Side-chain replacements in a nanobody against CbiX

The target was the bacterial cobalamin biosynthesis protein CbiX.

Target sequence: MNQSAPGKAILLVDHGSVKAEANELLEEIARLVSGIAPGYHVEAAHMELAPPDIAAGVAACVRAGATDITVMPYMLAPGRHSTGDIPRMALQAAEQHDGVLLKVSAPLGADSRLAEVILRRVEEAGENRG

Starting nanobody (numbered sequentially): QVQLVESGGGSVQAGGSLRLSCAASGSISDLGVIGWYRQAPGKQRELVAAIIPGDRPIYADFVKGRFTISRDNAKNTVYLQMNSLKPEDTAVYYCKAGDKIPGMIVAPFRYWGQGTQVTVSS

All structures and changes in binding were predicted by computation, and none was checked by measurement.

1. The first mutant had threonine in place of Ile105 and tyrosine in place of Val106. Both original CDR3 residues made backbone hydrogen bonds to target Val104; Ile105 also touched target Thr83 and Val104 through Ala106, and Val106 touched target Pro87 and Leu91. Predicted binding was much weaker, and no reliable complex emerged. Tyrosine may have been too large for the valine's hydrophobic site.

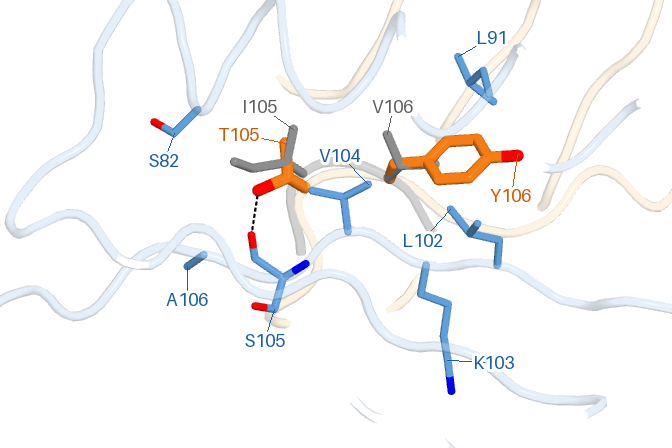
Thr105 and Tyr106 near target Leu91 and Val104, with old side chains gray, new ones orange and target residues blue. In every panel, a dashed line is a polar contact in that particular model; the discussion ignores those that don't recur across predictions.

2. Tyrosine replaced both Ile52 (CDR2) and Phe109 (CDR3), and aspartate replaced Pro108. These residues had contacted target Thr83, Leu91, and Leu101 and Lys103, respectively. The mutant was predicted to bind more weakly. Both tyrosines lay against target Leu91, Asp108 only grazed the proline's partners, and framework Asp61 lost its salt bridge to target Arg88. Aspartate probably suited the nonpolar surface poorly.

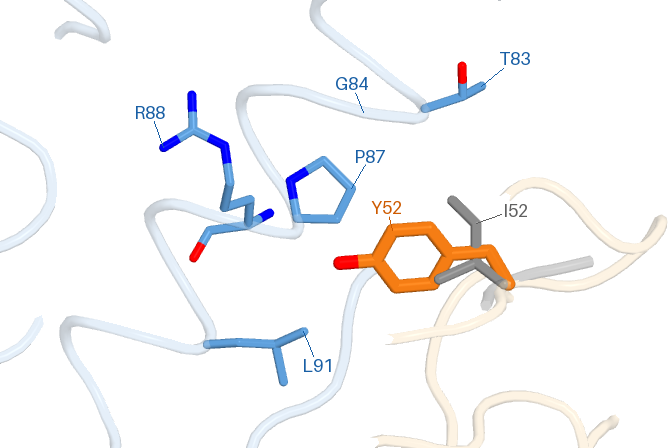
Tyrosine in place of Ile52, near target Thr83 and Leu91.

3. Histidine took the place of Ile58 (CDR2), which rested on target Gly84, Pro87 and Arg88, and isoleucine that of Gly103 (CDR3), whose backbone bonded to target Ala106. This was expected to be a far weaker binder. With no dependable model of the complex, poorer helix packing and a crowded loop were only possible explanations.

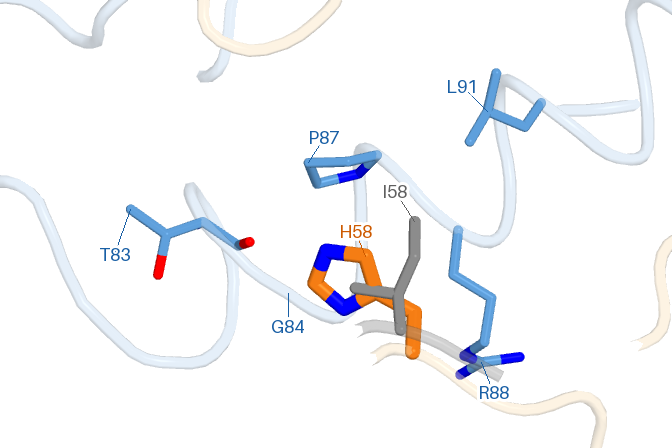
Histidine in place of Ile58, near target Gly84, Pro87 and Arg88.

4. This mutant carried glutamate in place of Met104, which touched target Lys103, and isoleucine in place of Val106, which sat on target Pro87, Leu91 and Val104. The pair was predicted to diminish binding. Glu104 met the lysine without forming a salt bridge, and backbone bonds from binder positions 103 and 106 disappeared, suggesting disturbed pairing with the target strand.

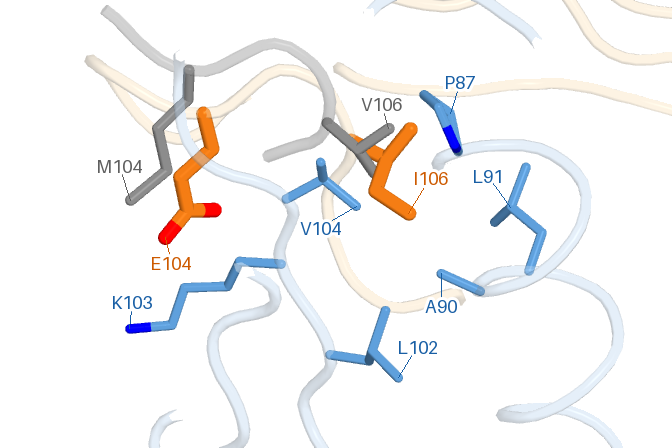
Glu104 and Ile106 near target Pro87, Leu91 and Lys103.

5. Tyrosine replaced Ile58 on the target helix, and arginine replaced both Gly103 and Ile105, whose backbones bonded to target Ala106 and Val104. Predicted binding was far weaker, without a credible bound arrangement. Two long, charged side chains may have been hard to accommodate beside the strand.

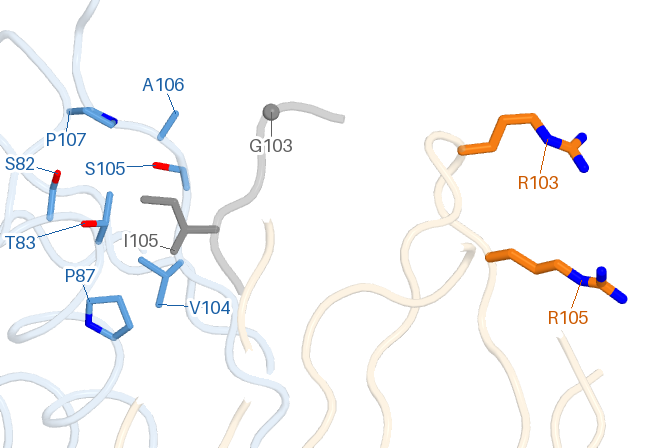
Arg103 and Arg105, laid onto the earlier design's pose, near target Val104 through Ala106.

6. Phenylalanine was put in place of Ala107, which scarcely reached target Leu102, and isoleucine in place of Pro108, which lay on target Leu101 and Lys103. The mutant was expected to be a weaker binder. Phe107 reached target Pro87, Leu91 and Val104, and both new residues made backbone bonds to target Leu102, but Gly103 lost its bond to target Ala106. The added contacts perhaps came at the cost of loop shape.

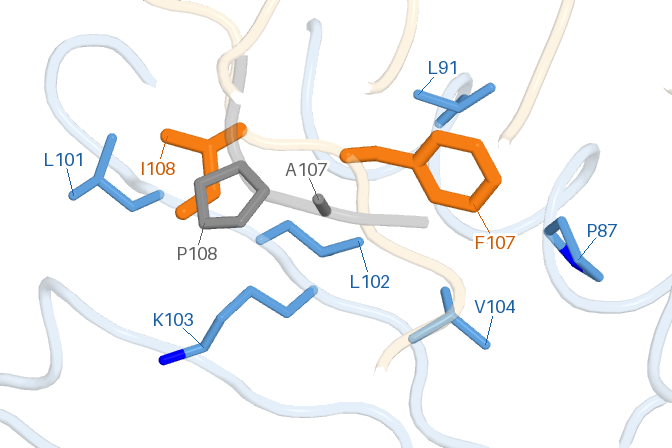
Phe107 and Ile108 near target Leu91, Leu101 and Leu102.

7. Two CDR3 residues were shortened, with valine in place of Ile101, which had no lasting target contact, and glycine in place of Ala107, which brushed target Leu102. The mutant was predicted to bind more tightly and became the current lead. Neither new residue made substantial contact, but Met104 gained target Thr70 and Val104, and framework Leu47 gained a backbone bond to target Gln92. Smaller residues may have let the loop settle closer.

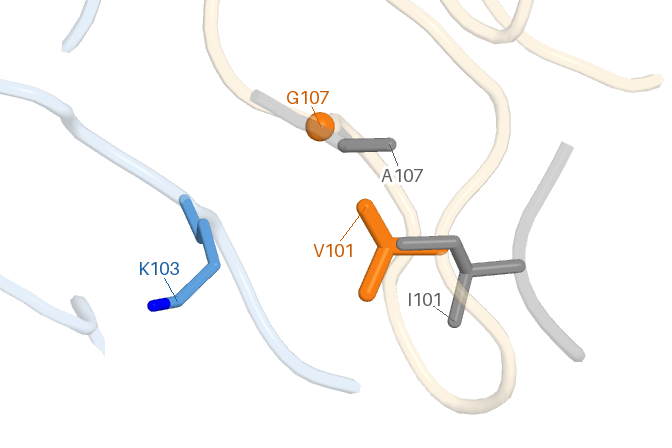
Val101 and Gly107 with target Lys103.

8. Aspartate replaced both Ile105, which touched target Thr83, Ser105 and Ala106, and Pro108, which touched target Leu101 and Lys103. Predicted binding was weaker than for the current lead. Asp105 kept only the backbone bond to target Val104, and Asp108 made marginal contact. The carboxylates probably could not substitute for nonpolar packing.

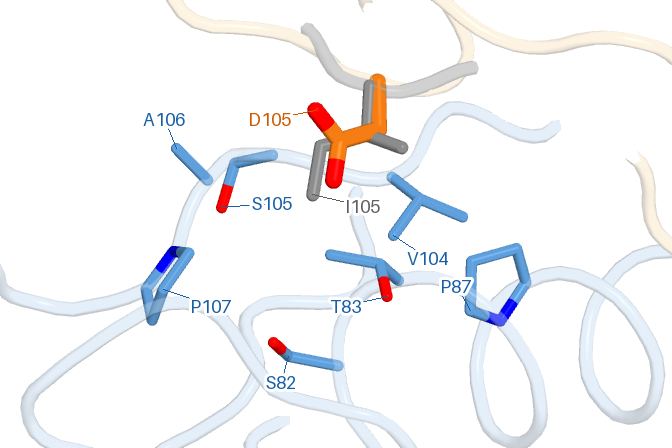
Aspartate in place of Ile105, near target Thr83 and Val104 through Ala106.

9. The next mutant had phenylalanine in place of Leu31 (CDR1), which made no steady contact, and alanine in place of Met104, which touched target Thr70 and Lys103 through Ser105. These replacements were predicted to boost binding, and both were carried forward. Phe31 stayed off the target, Ala104 retained only target Lys103, and Ile105 gained packing on target Val104. The methionine's broad contact thus appeared dispensable.

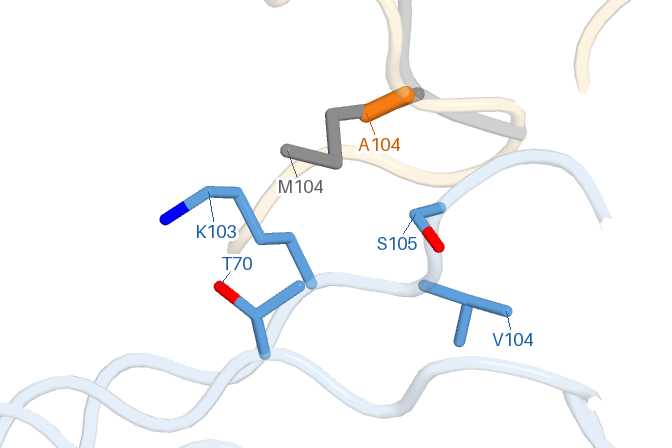
Alanine in place of Met104, near target Thr70 and Lys103.

10. Serine replaced Pro53 (CDR2) and glutamate replaced Asp99 (CDR3), neither of which consistently touched the target. Expected to be a stronger binder, this mutant became the current lead. The new residues also stayed clear of the target, while Ile52 gained target Pro87 and Ala104 lost target Lys103. These contacts did not explain the result.

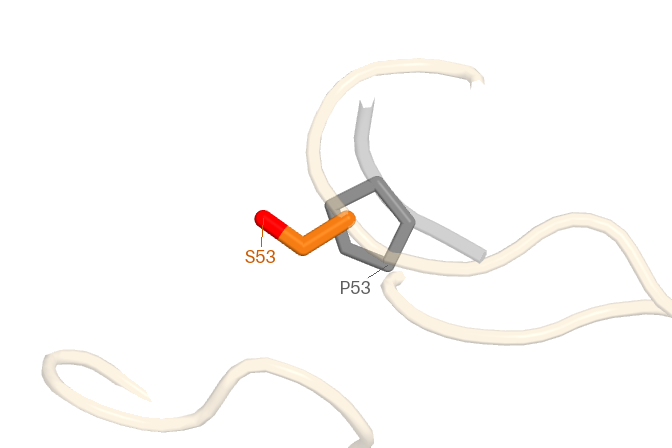
Serine in place of Pro53, with no target residue close enough to draw.

11. Threonine replaced Gly103, by then only lightly touching target Ser105 and Ala106; isoleucine replaced Pro108, on target Leu101 and Lys103; and leucine replaced Phe109, on target Leu91. The mutant was predicted to bind more weakly. Thr103 made a backbone bond to target Ala106 and the other two kept their partners, so the cause was unclear. Glycine and proline may have supported the loop's conformation.

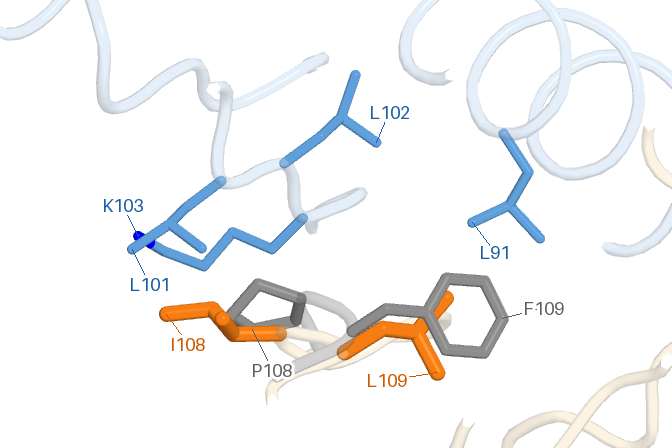
Ile108 and Leu109 near target Leu91, Leu101 and Lys103.

12. Asparagine stood in place of Arg56 (CDR2), which touched target Thr83; leucine in place of Ala104, which skimmed target Val104 and Ser105; and glycine in place of Ile105, which packed against target Ser105. Predicted binding was much weaker. Asn56 bonded to the backbone of target Thr83 and Leu104 reached target Lys103 and Ser105, but Gly105 kept only its backbone bond. Losing a β-branched residue may have destabilized the strand pairing.

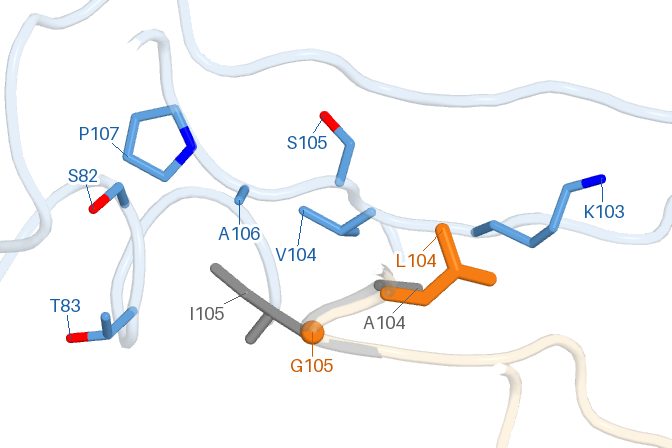
Leu104 and Gly105 near target Lys103 through Ser105.

13. Histidine replaced Tyr59 (CDR2), at the margin of target Arg88; tyrosine replaced Ala104, loosely beside target Val104 and Ser105; and isoleucine replaced Val106, on target Pro87, Leu91 and Val104. A weaker binder was expected. His59 remained peripheral, Tyr104 touched target Lys103 and Ile106 kept the valine's contacts, but Ile58 lost target Pro87. Both mutants containing Ile106 had now fallen short, suggesting little spare room there.

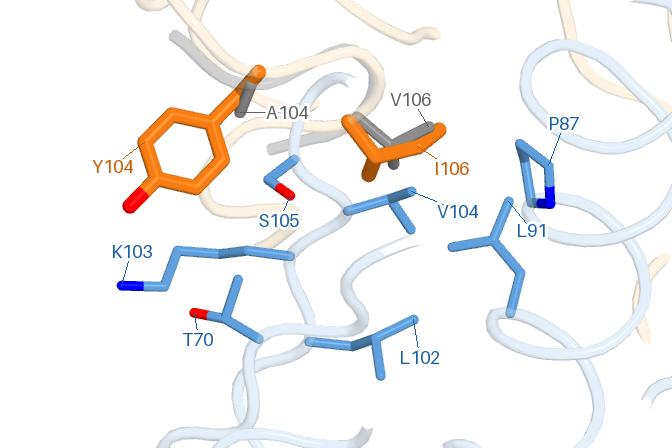
Tyr104 and Ile106 near target Pro87, Leu91 and Lys103.

14. Serine was placed at Arg56, which touched target Thr83, and threonine at Ile105, which touched target Ser105. The combination was predicted to diminish binding. Ser56 made no steady contact, and Thr105 retained only the backbone bond to target Val104. The lost packing was a plausible cause, although neither replacement was tested alone.

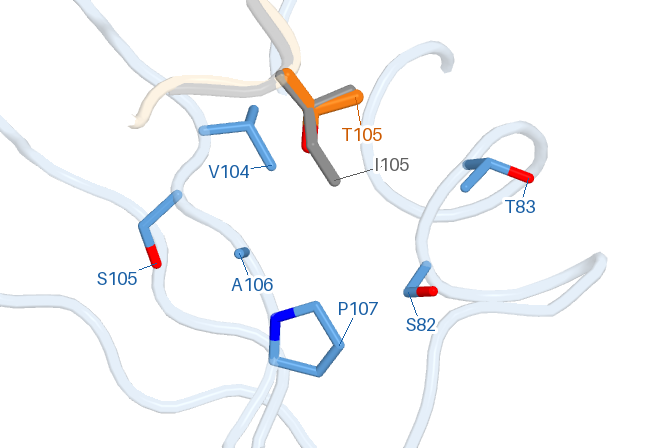
Threonine in place of Ile105, near target Val104 and Ser105.

15. Phenylalanine replaced Gly107, which grazed target Leu102 and Lys103, and tyrosine replaced Pro108, on target Leu101 and Lys103. The mutant was predicted to bind far more weakly. Tyr108 kept the proline's partners, while Phe107 lay on target Pro87, Leu91 and Val104, and Val106 lost target Leu91. The phenyl ring apparently competed for the valine's site.

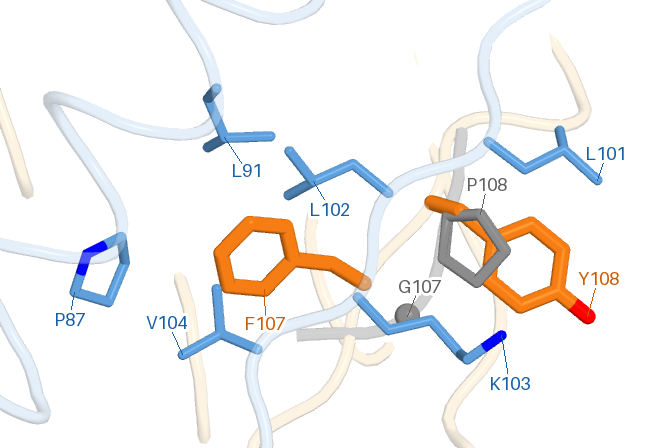
Phe107 and Tyr108 near target Pro87, Leu91 and Leu101.

16. Tryptophan replaced Tyr59, at the edge of target Arg88; threonine replaced Ile105, on target Ser105; and valine replaced Phe109, on target Leu91. Predicted binding was stronger, and all three were kept. Trp59 and Val109 made only slight contact, while Val33 (CDR1) gained target Leu91. Thr105 kept the backbone bond to target Val104, packed against that residue and hydrogen-bonded to the backbone of target Ser105. Because threonine had also appeared in mutants 1 and 14, any benefit probably depended on the accompanying residues.

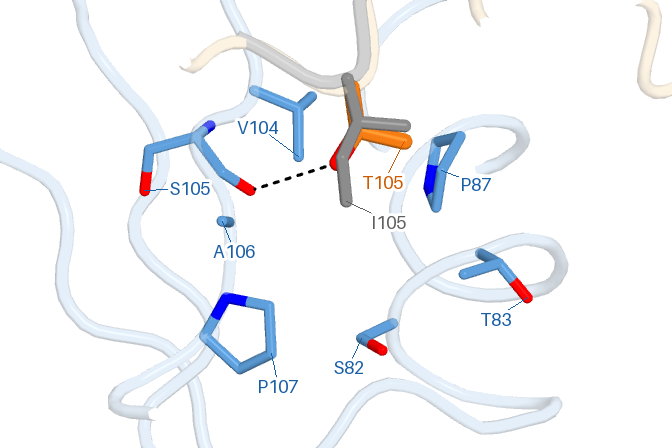
Threonine in place of Ile105, near target Val104 through Ala106.

Mutant 16 was the best design overall and was predicted to bind much more tightly than the starting nanobody. It combined the replacements of mutants 7, 9, 10 and 16.

Final sequence: QVQLVESGGGSVQAGGSLRLSCAASGSISDFGVIGWYRQAPGKQRELVAAIISGDRPIWADFVKGRFTISRDNAKNTVYLQMNSLKPEDTAVYYCKAGEKVPGATVGPVRYWGQGTQVTVSS

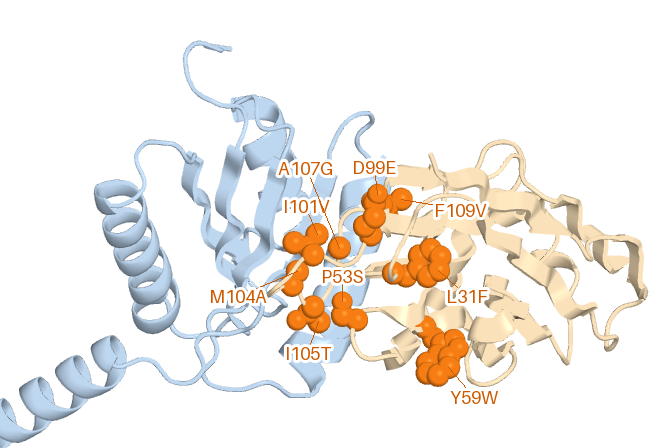
The final complex, with the target pale blue, the binder pale orange and side chains that differ from the start as orange spheres.

The predictions favored a binder that paired its CDR3 backbone with target Val104 and Ala106 while covering the adjacent helix. Along this loop they favored glycine at 103, a small residue at 104, β-branched isoleucine or, in the right context, threonine at 105, valine at 106 against target Pro87 and Leu91, glycine at 107, and proline at 108 against target Leu101 and Lys103. On the helix, the favored design kept hydrophobic Ile52 and Ile58 on target Pro87 and Arg56 on target Thr83. Its salt bridges, never replaced directly, joined Asp61 to target Arg88, and Arg45 and Lys96 to target Glu95.

Although replacements were always tested in combination, the predictions argued against charge or glycine at binder position 105, larger residues at 103, 106 or 107, and replacing Arg56, Ile58 or Pro108. Overall, they favored compact side chains along the target strand over added bulk.